Changing an antibody Fv against an actinomycete nitroreductase/quinone reductase family protein

The target is a nitroreductase/quinone reductase family protein from Actinomycetes, possibly a single domain of it. The site combines a short, nonpolar strand with neighbouring helices and loops that carry proline, histidine and arginine.

Target sequence: MTLEVPGRRTRRTTAVPLALAEHEGERYLVAILGADTHWVRNVHANGNRGVLRRGRRETVQLEEVDPGDSAPILRHYLTCAPGARPHLPVDQRAALEDFERIAPQFPVFRLSTDIPVTEKNPRDDFESGEERT

Starting Fv: VH: EVQLQQSGVELVRAGSSVKMSCKASGYTFTDYSMNWVKQRPGQGLEWIGYNLPEIDKTTYNEKFKGKTTLTVDKSSNTAYMQLRSLTSEDSAVYFCARVPLFTPEPQFDYWGQGTTLTVSS VL: DIQMTQIPSSLSASLGDRVSISCRASQDIYNSVNWYQQKPDGTIKLLIYFTNKLQSGVPSRFSGSGSGTDYSLTISNLEQEDIATYFCQQVDKFPFTFGGGTKLEIK

This is the structural model for those sequences.
Amino acid sequence: MTLEVPGRRTRRTTAVPLALAEHEGERYLVAILGADTHWVRNVHANGNRGVLRRGRRETVQLEEVDPGDSAPILRHYLTCAPGARPHLPVDQRAALEDFERIAPQFPVFRLSTDIPVTEKNPRDDFESGEERT
Amino acid sequence: EVQLQQSGVELVRAGSSVKMSCKASGYTFTDYSMNWVKQRPGQGLEWIGYNLPEIDKTTYNEKFKGKTTLTVDKSSNTAYMQLRSLTSEDSAVYFCARVPLFTPEPQFDYWGQGTTLTVSS
Amino acid sequence: DIQMTQIPSSLSASLGDRVSISCRASQDIYNSVNWYQQKPDGTIKLLIYFTNKLQSGVPSRFSGSGSGTDYSLTISNLEQEDIATYFCQQVDKFPFTFGGGTKLEIK
Repeated sequence: MTLEVPGRRTRRTTAVPLALAEHEGERYLVAILGADTHWVRNVHANGNRGVLRRGRRETVQLEEVDPGDSAPILRHYLTCAPGARPHLPVDQRAALEDFERIAPQFPVFRLSTDIPVTEKNPRDDFESGEERT
Repeated sequence: EVQLQQSGVELVRAGSSVKMSCKASGYTFTDYSMNWVKQRPGQGLEWIGYNLPEIDKTTYNEKFKGKTTLTVDKSSNTAYMQLRSLTSEDSAVYFCARVPLFTPEPQFDYWGQGTTLTVSS
Repeated sequence: DIQMTQIPSSLSASLGDRVSISCRASQDIYNSVNWYQQKPDGTIKLLIYFTNKLQSGVPSRFSGSGSGTDYSLTISNLEQEDIATYFCQQVDKFPFTFGGGTKLEIK
């Protein structure tokens, strides 16, 4: 799966392959290389928005999960994304407390569909959350 | 096509330093980590560490910490490995190899041809 | 560090044979095993990743299997070009570690 975000310096679209985790009905991305990577910085510079490409394009909002709440998501992520395992200093079988200790190092983002507020002058209606009447 | 072209044979004296290169072409340099691997004659392979070119972050196998410095030059798509305080234990073939970032399964999918280092007393 | 114990260290077989090479990890590595071929000229290429996924361009006579701590590479219908040294590698935890290698010869 790919996250597309404008580059913070160039404003040209960047595309980053990332593993998506589904946990308790929500979708998550994890910054396994930390907050200083270009894609995390680009997301912040783009108002915490991006385009998720998974065969289809979806505009998403990326909400950062508080580190106090992210430990279960991080543990689940290691089962979904084997490539993350070397980068985390804990095993996927470690106690939840061990994930709580490291959680501040690995930002977690919850994804939701970014539906523009319905207005009389939308320029592009892709993925709009139009009212069904 | 993907290529990792390593610098030529090195013959150096014990106690000196050497810096070898790995020039990448045919792909987006910052989408991959650059890894380094040591092979002594008749022996297996040892992972030295990697550099993440996007953020110039390096992770070392603890065994090689202090012996090696891994760097990159993004403008020339070239990774470098410096070995210091050379001894006969450092005589080996050294490979660079790339690993795709953020893929579900890490794999060293392309390797350089290797650089032979011989350390003389 | 995760130790990868690879057996046998050398192997002699005939053209057309089926051979298997074993790797045992010192702990569970959750299928995070790759297999590499090093030709006599020293060049290395990836054969199999994540236990059983065949790298593009690698003949289907190469296959991998295993779980937990025990993994294997199988080569069916051996060909002359398969003369090489084969290595397993775990990629579950840093440092990444390799098996000691298996030198395959065709008699």

Numbering runs sequentially along each chain. Antibody residues are marked VH or VL, and the residues they contact belong to the target. All structures and binding outcomes here are computed predictions, with nothing measured at the bench.

Trial 1 makes the change VH Pro104Glu in the starting design. This CDR-H3 proline shares a backbone hydrogen bond with target Gly83. The change is likely a large improvement. Glu104 only grazes Gly83, and VL Asp92 loses its salt bridge to target Arg85, so the contacts do not explain the gain. Removing the proline ring may let the loop settle more comfortably. This variant becomes the current lead.

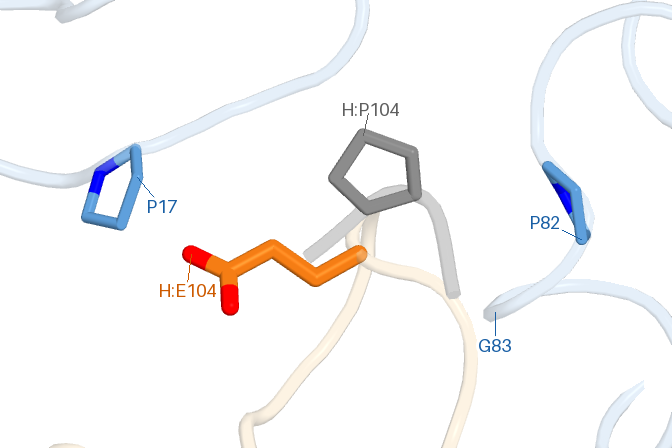
VH Pro104Glu near target Pro82 and Gly83, with the old side chain gray, the new one orange and target residues blue. In every panel, a dashed line is a polar contact in that particular model; the text follows the consensus of the predictions, so the two can differ.

Trial 2 tests VH Thr103Glu, where threonine rests against target Leu18 and Ala19. Predicted binding after this change is reduced. Glu103 keeps Ala19 and hydrogen-bonds to the backbone of target Met1, but leaves Leu18, while VH Glu54 loses target His38. A long, charged side chain probably suits this nonpolar patch poorly. The change is dropped.

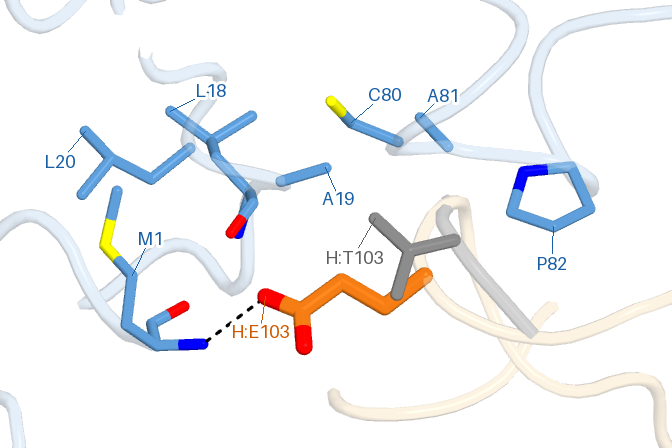
VH Thr103Glu near target Met1, Leu18 and Ala19, with the old binder laid onto the new pose.

Trial 3 tests VL Phe94Leu in CDR-L3, whose ring lies against target Pro86 and His87. The predicted outcome is a large loss of binding. No reliable pose emerges, so new contacts cannot be read. Leucine is still hydrophobic, which suggests that the size and flat face of phenylalanine matter against these two rings. Phe94 stays.

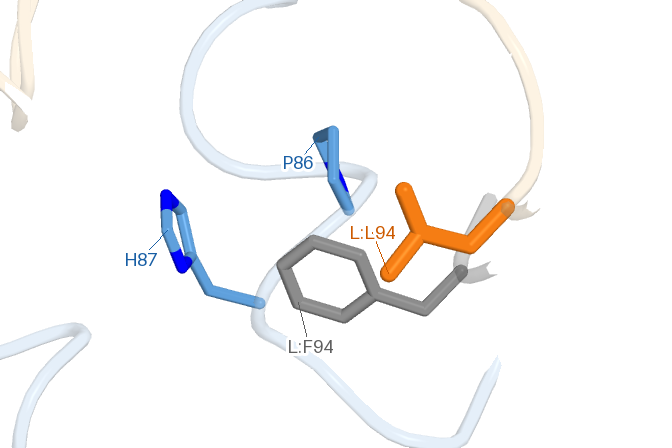
VL Phe94Leu beside target Pro86 and His87.

Trial 4 pairs VH Phe102Trp with VL Phe50Tyr. VH Phe102 sits among target Val16, Leu18, Ile32 and Leu33, and VL Phe50 touches target Pro82. When the pair is introduced into the current lead, predicted binding holds steady. Trp102 trades Ile32 for Pro17, and Tyr50 still meets Pro82. Similar aromatic rings apparently do much the same work, and neither change is kept.

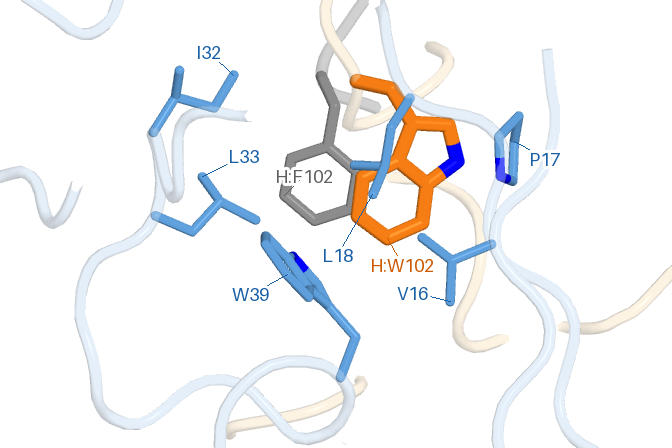
VH Phe102Trp among target Val16, Pro17, Leu18 and Leu33.

Trial 5 combines VH Pro106Asp with VL Phe94Trp/Phe96Tyr. The proline contacts target Pro82 and Gly83, both phenylalanines meet target Pro86, and Phe94 also meets His87. With these applied, binding is presumably much reduced. The complex has no dependable pose. Larger rings may crowd Pro86, or the new charge may be unwelcome near Gly83, but the effects cannot be separated. All three are discarded.

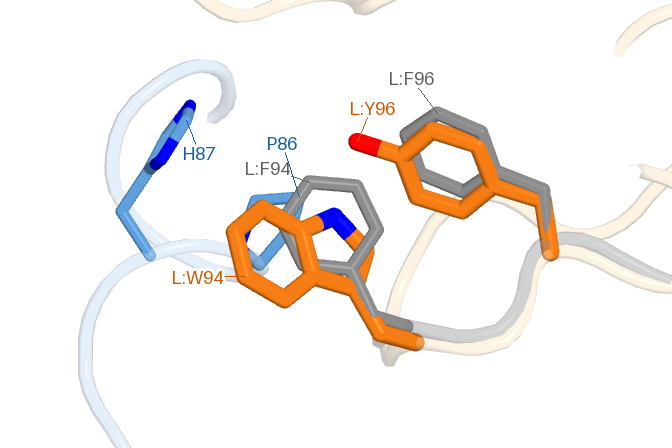
VL Phe94Trp/Phe96Tyr near target Pro86 and His87, with the variant laid onto the earlier design's pose.

Trial 6 makes VH Asp31Asn/Glu54Asp/Glu105Tyr. Asp31 has no consistent partner, Glu54 touches target His38 and hydrogen-bonds to its backbone, and Glu105 lies against target Pro82. The set is likely a large improvement. Asn31 now hydrogen-bonds to the backbone of target Ala15, Asp54 adds Thr37 and a bond from its own backbone to His38, and Tyr105 covers Pro82. VH Phe102 also gains a backbone bond to target Ala19. A shorter acid may allow a closer approach, and an aromatic ring generally suits proline, though no single change can take the credit. All three enter the current lead.

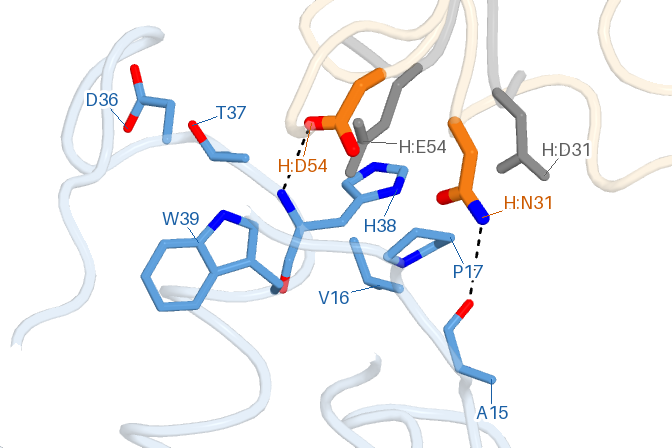
VH Asp31Asn/Glu54Asp near target Ala15, Thr37 and His38.

Trial 7 pairs VH Tyr50Phe with VL Phe96Tyr. Tyr50 both touches and hydrogen-bonds to target His87, while Phe96 rests on target Pro86. Predicted binding after the pair is sharply reduced. VH Phe50 keeps the ring contact without the hydrogen bond, and Tyr96 scarcely reaches Pro86. Removing a useful hydroxyl, adding one at a nonpolar contact, or both could be responsible. The current lead stands.

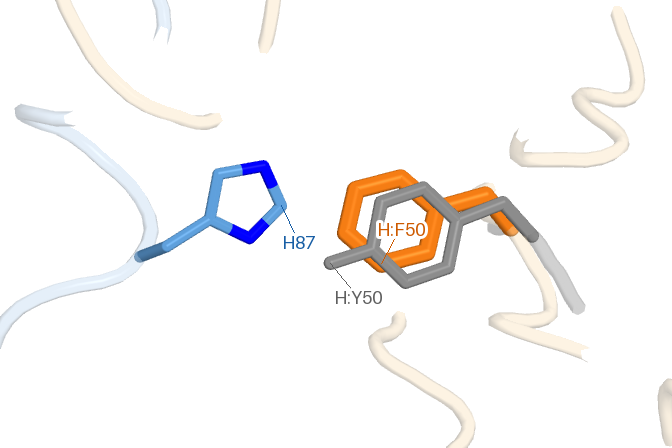
VH Tyr50Phe beside target His87.

Trial 8 tests VH Leu101Asn/Phe102Leu. Leu101 contacts target Leu33, and Phe102 spans target Val16, Leu18, Leu33, Thr37 and Trp39, with its backbone bonded to Ala19. The computed outcome is a large loss of binding. Asn101 only brushes Leu33 and His87, and Leu102 retains just Leu33. Together, a polar residue and a smaller one probably leave this hydrophobic surface poorly covered. Neither is kept.

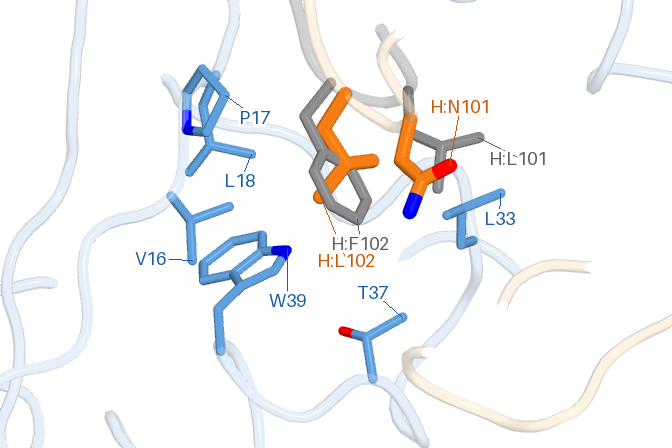
VH Leu101Asn/Phe102Leu near target Val16, Leu18, Leu33 and Trp39.

Trial 9 makes VH Leu52Ile/Pro106Ser. Leu52 lies against target Leu33, and Pro106 against target Gly83. When these are introduced, predicted binding improves. Ile52 preserves the Leu33 contact, and Ser106 hydrogen-bonds to the Gly83 backbone. Nearby, VH Asp54 gains another bond to target His38, VH Ile55 meets Thr37, and VH Thr103 meets Leu18. A small hydroxyl plausibly suits the exposed backbone at a glycine, although the isoleucine may contribute too. The pair joins the current lead.

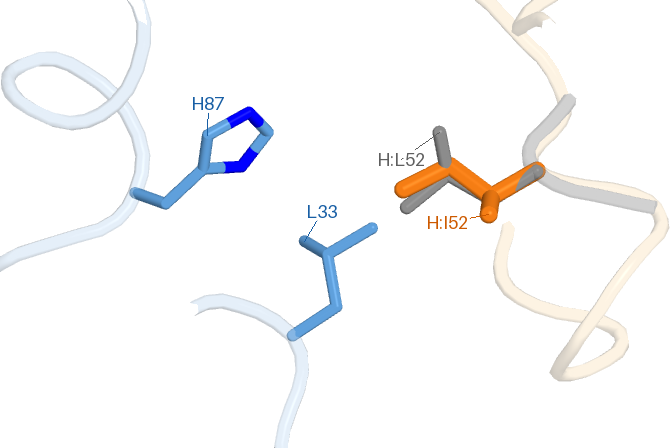
VH Leu52Ile near target Leu33 and His87.

Trial 10 pairs VH Phe102Trp with VL Ile29Asn. Phe102 occupies the hydrophobic patch around target Leu18 and Leu33, while Ile29 only skims target Arg85. With both applied, binding is presumably reduced. Trp102 keeps the same partners, Asn29 has no stable contact, and VH Thr103 and Glu104 lose target Leu18 and Ala81, respectively. Since tryptophan appeared tolerated in trial 4, Asn29 may be unsettling CDR-L1, but the two trials differ in other ways too. Both changes are dropped.

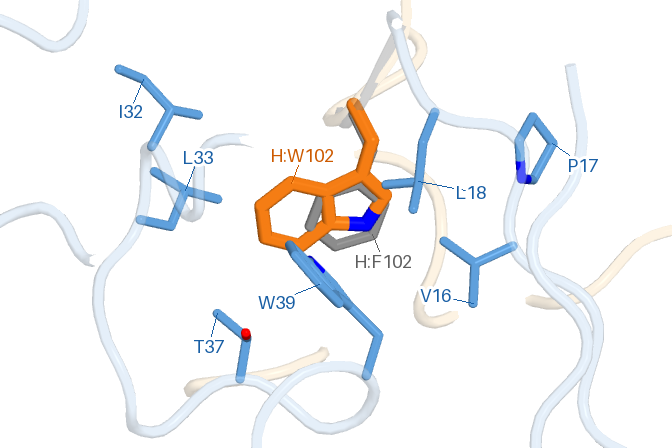
VH Phe102Trp among target Val16, Leu18, Leu33 and Trp39.

Trial 11 combines VH Glu104Thr with VL Tyr30His/Ser32Phe. Glu104 touches target Ala19 and Ala81 and shares a backbone bond with Gly83. Tyr30 lies along target Arg85, Gln92 and Arg93, hydrogen-bonding to both arginines, and Ser32 bonds to Arg85. The combination is likely a major setback. Thr104 keeps the Gly83 bond and trades Ala19 for Pro82, His30 hardly meets Arg85, and Phe32 contacts Pro82 and Gly83 instead. Losing the polar network around the arginines is a plausible cause, though it is not isolated. The current lead is unchanged.

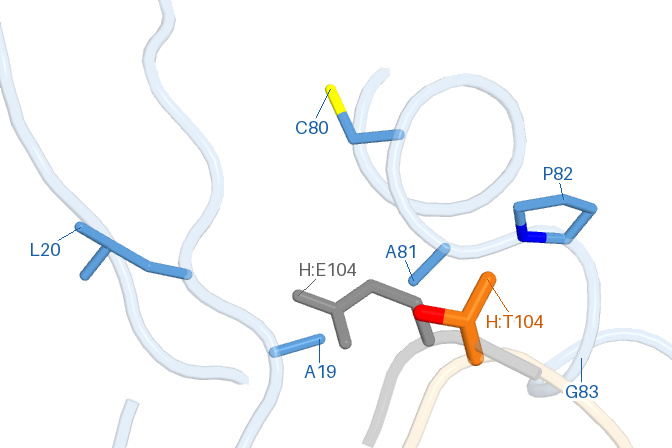
VH Glu104Thr near target Ala19, Ala81, Pro82 and Gly83.

Trial 12 tests VL Phe50Asp, replacing the CDR-L2 ring that touches target Pro82. Predicted binding after this change is about the same. Asp50 makes only glancing contact with Pro82, and VH Asp54 loses a bond to target His38. Taken with the tyrosine in trial 4, this suggests that the position contributes little. The current lead keeps phenylalanine.

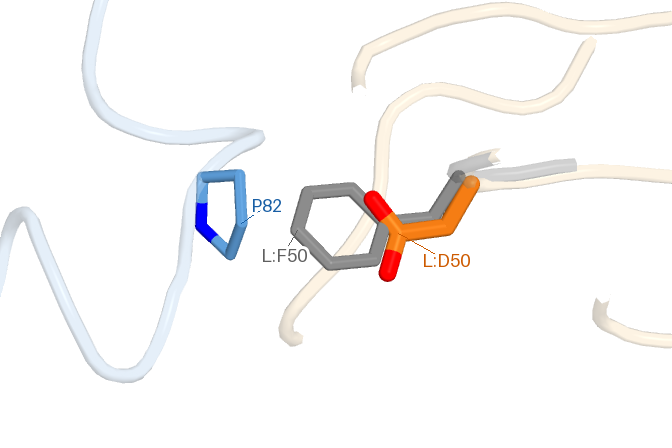
VL Phe50Asp beside target Pro82.

Trial 13 makes VH Asn31Gln/Ile55Ser/Thr103Asp. Asn31 bonds to the backbone of target Ala15, Ile55 rests on target Asp36 and Thr37, and Thr103 on target Pro17 and Leu18. The predicted outcome is a large loss of binding. Gln31 exchanges its bond for contact with Pro17, and Ser55 merely grazes His38. Asp103 shifts to Ala19 and Ile32 and bonds to Tyr77, Gly83 and Ala84, while VH Asp54 loses Thr37 and some of its bonding to His38. The new hydrogen bonds apparently cannot repay the disturbed fit. The set is discarded.

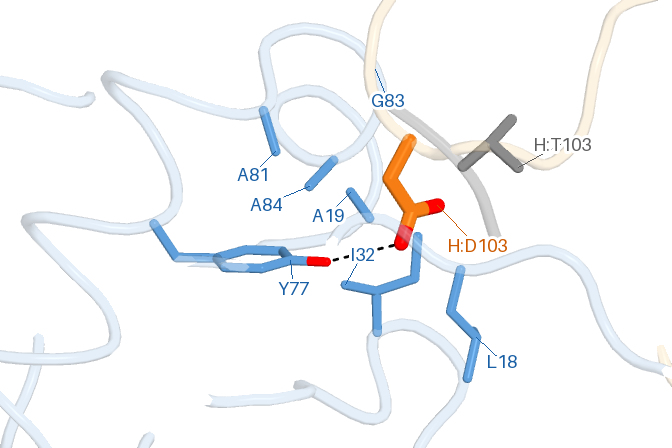
VH Thr103Asp near target Ala19, Tyr77, Gly83 and Ala84.

Trial 14 tests VH Asp54Leu/Ile55Ser/Thr103Ser. Asp54 touches target Thr37 and hydrogen-bonds to His38, Ile55 contacts target Asp36 and Thr37, and Thr103 contacts target Pro17 and Leu18. When these are introduced, predicted binding declines steeply. Leu54 retains only the bond from its backbone to His38, and both serines make faint contact. VH Leu101 also loses target Leu33. Removing the carboxylate and trimming two branched side chains probably loosens CDR-H2 and CDR-H3 together. None is kept.

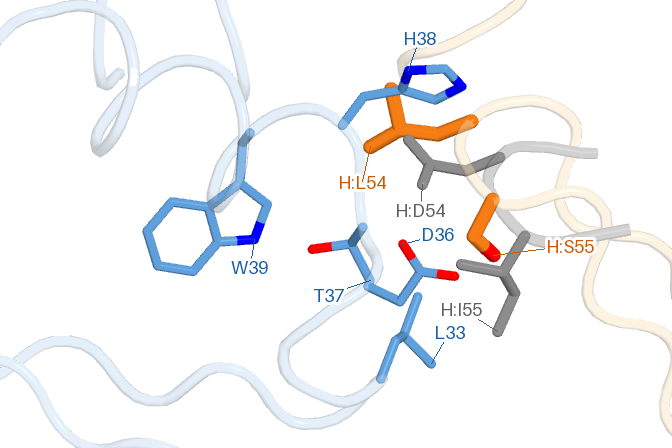
VH Asp54Leu/Ile55Ser near target Asp36, Thr37 and His38.

The best design overall comes from trial 9 and carries VH Asp31Asn/Leu52Ile/Glu54Asp/Pro104Glu/Glu105Tyr/Pro106Ser, with VL unchanged. It is predicted to bind far better than the start, with a confidently modelled interface.

Final Fv: VH: EVQLQQSGVELVRAGSSVKMSCKASGYTFTNYSMNWVKQRPGQGLEWIGYNIPDIDKTTYNEKFKGKTTLTVDKSSNTAYMQLRSLTSEDSAVYFCARVPLFTEYSQFDYWGQGTTLTVSS VL: DIQMTQIPSSLSASLGDRVSISCRASQDIYNSVNWYQQKPDGTIKLLIYFTNKLQSGVPSRFSGSGSGTDYSLTISNLEQEDIATYFCQQVDKFPFTFGGGTKLEIK

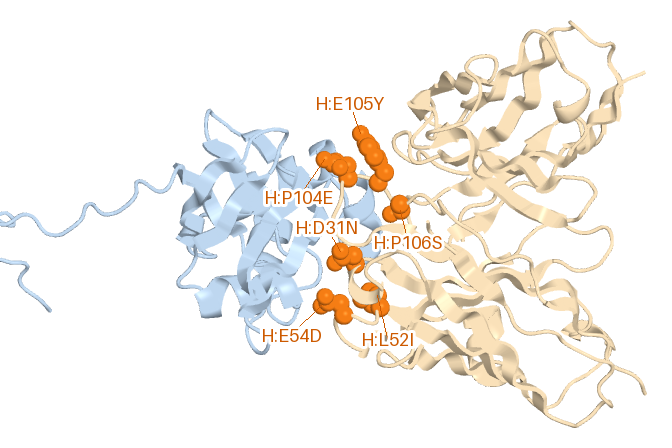
The final complex, with the target pale blue, the binder pale orange and side chains that differ from the start as orange spheres.

The predictions favor hydrophobic cover for the target patch around Val16, Leu18 and Leu33, with a large aromatic at VH 102, aliphatic residues at VH 52 and 101, and threonine at VH 103. Target Pro86 and His87 are best met by VL Phe94 and Phe96 and the hydroxyl-bearing VH Tyr50. The favored polar partners are VH Asn31 for the Ala15 backbone, VH Asp54 for His38 with Ile55 alongside, and VL Tyr30, Ser32 and Asp92 around Arg85. Along target Ala81 to Gly83, they favor VH Glu104, Tyr105 and Ser106, while VL 50 appears permissive.

The predictions argue against an acid at VH 103, a smaller side chain at VL 94, and combinations that thin the hydrophobic cover or strip hydrogen bonds from target His38, Arg85 or His87. Only Pro104Glu, Thr103Glu, Phe94Leu and Phe50Asp are tested alone, so the other preferences rest on grouped changes and modelled contacts.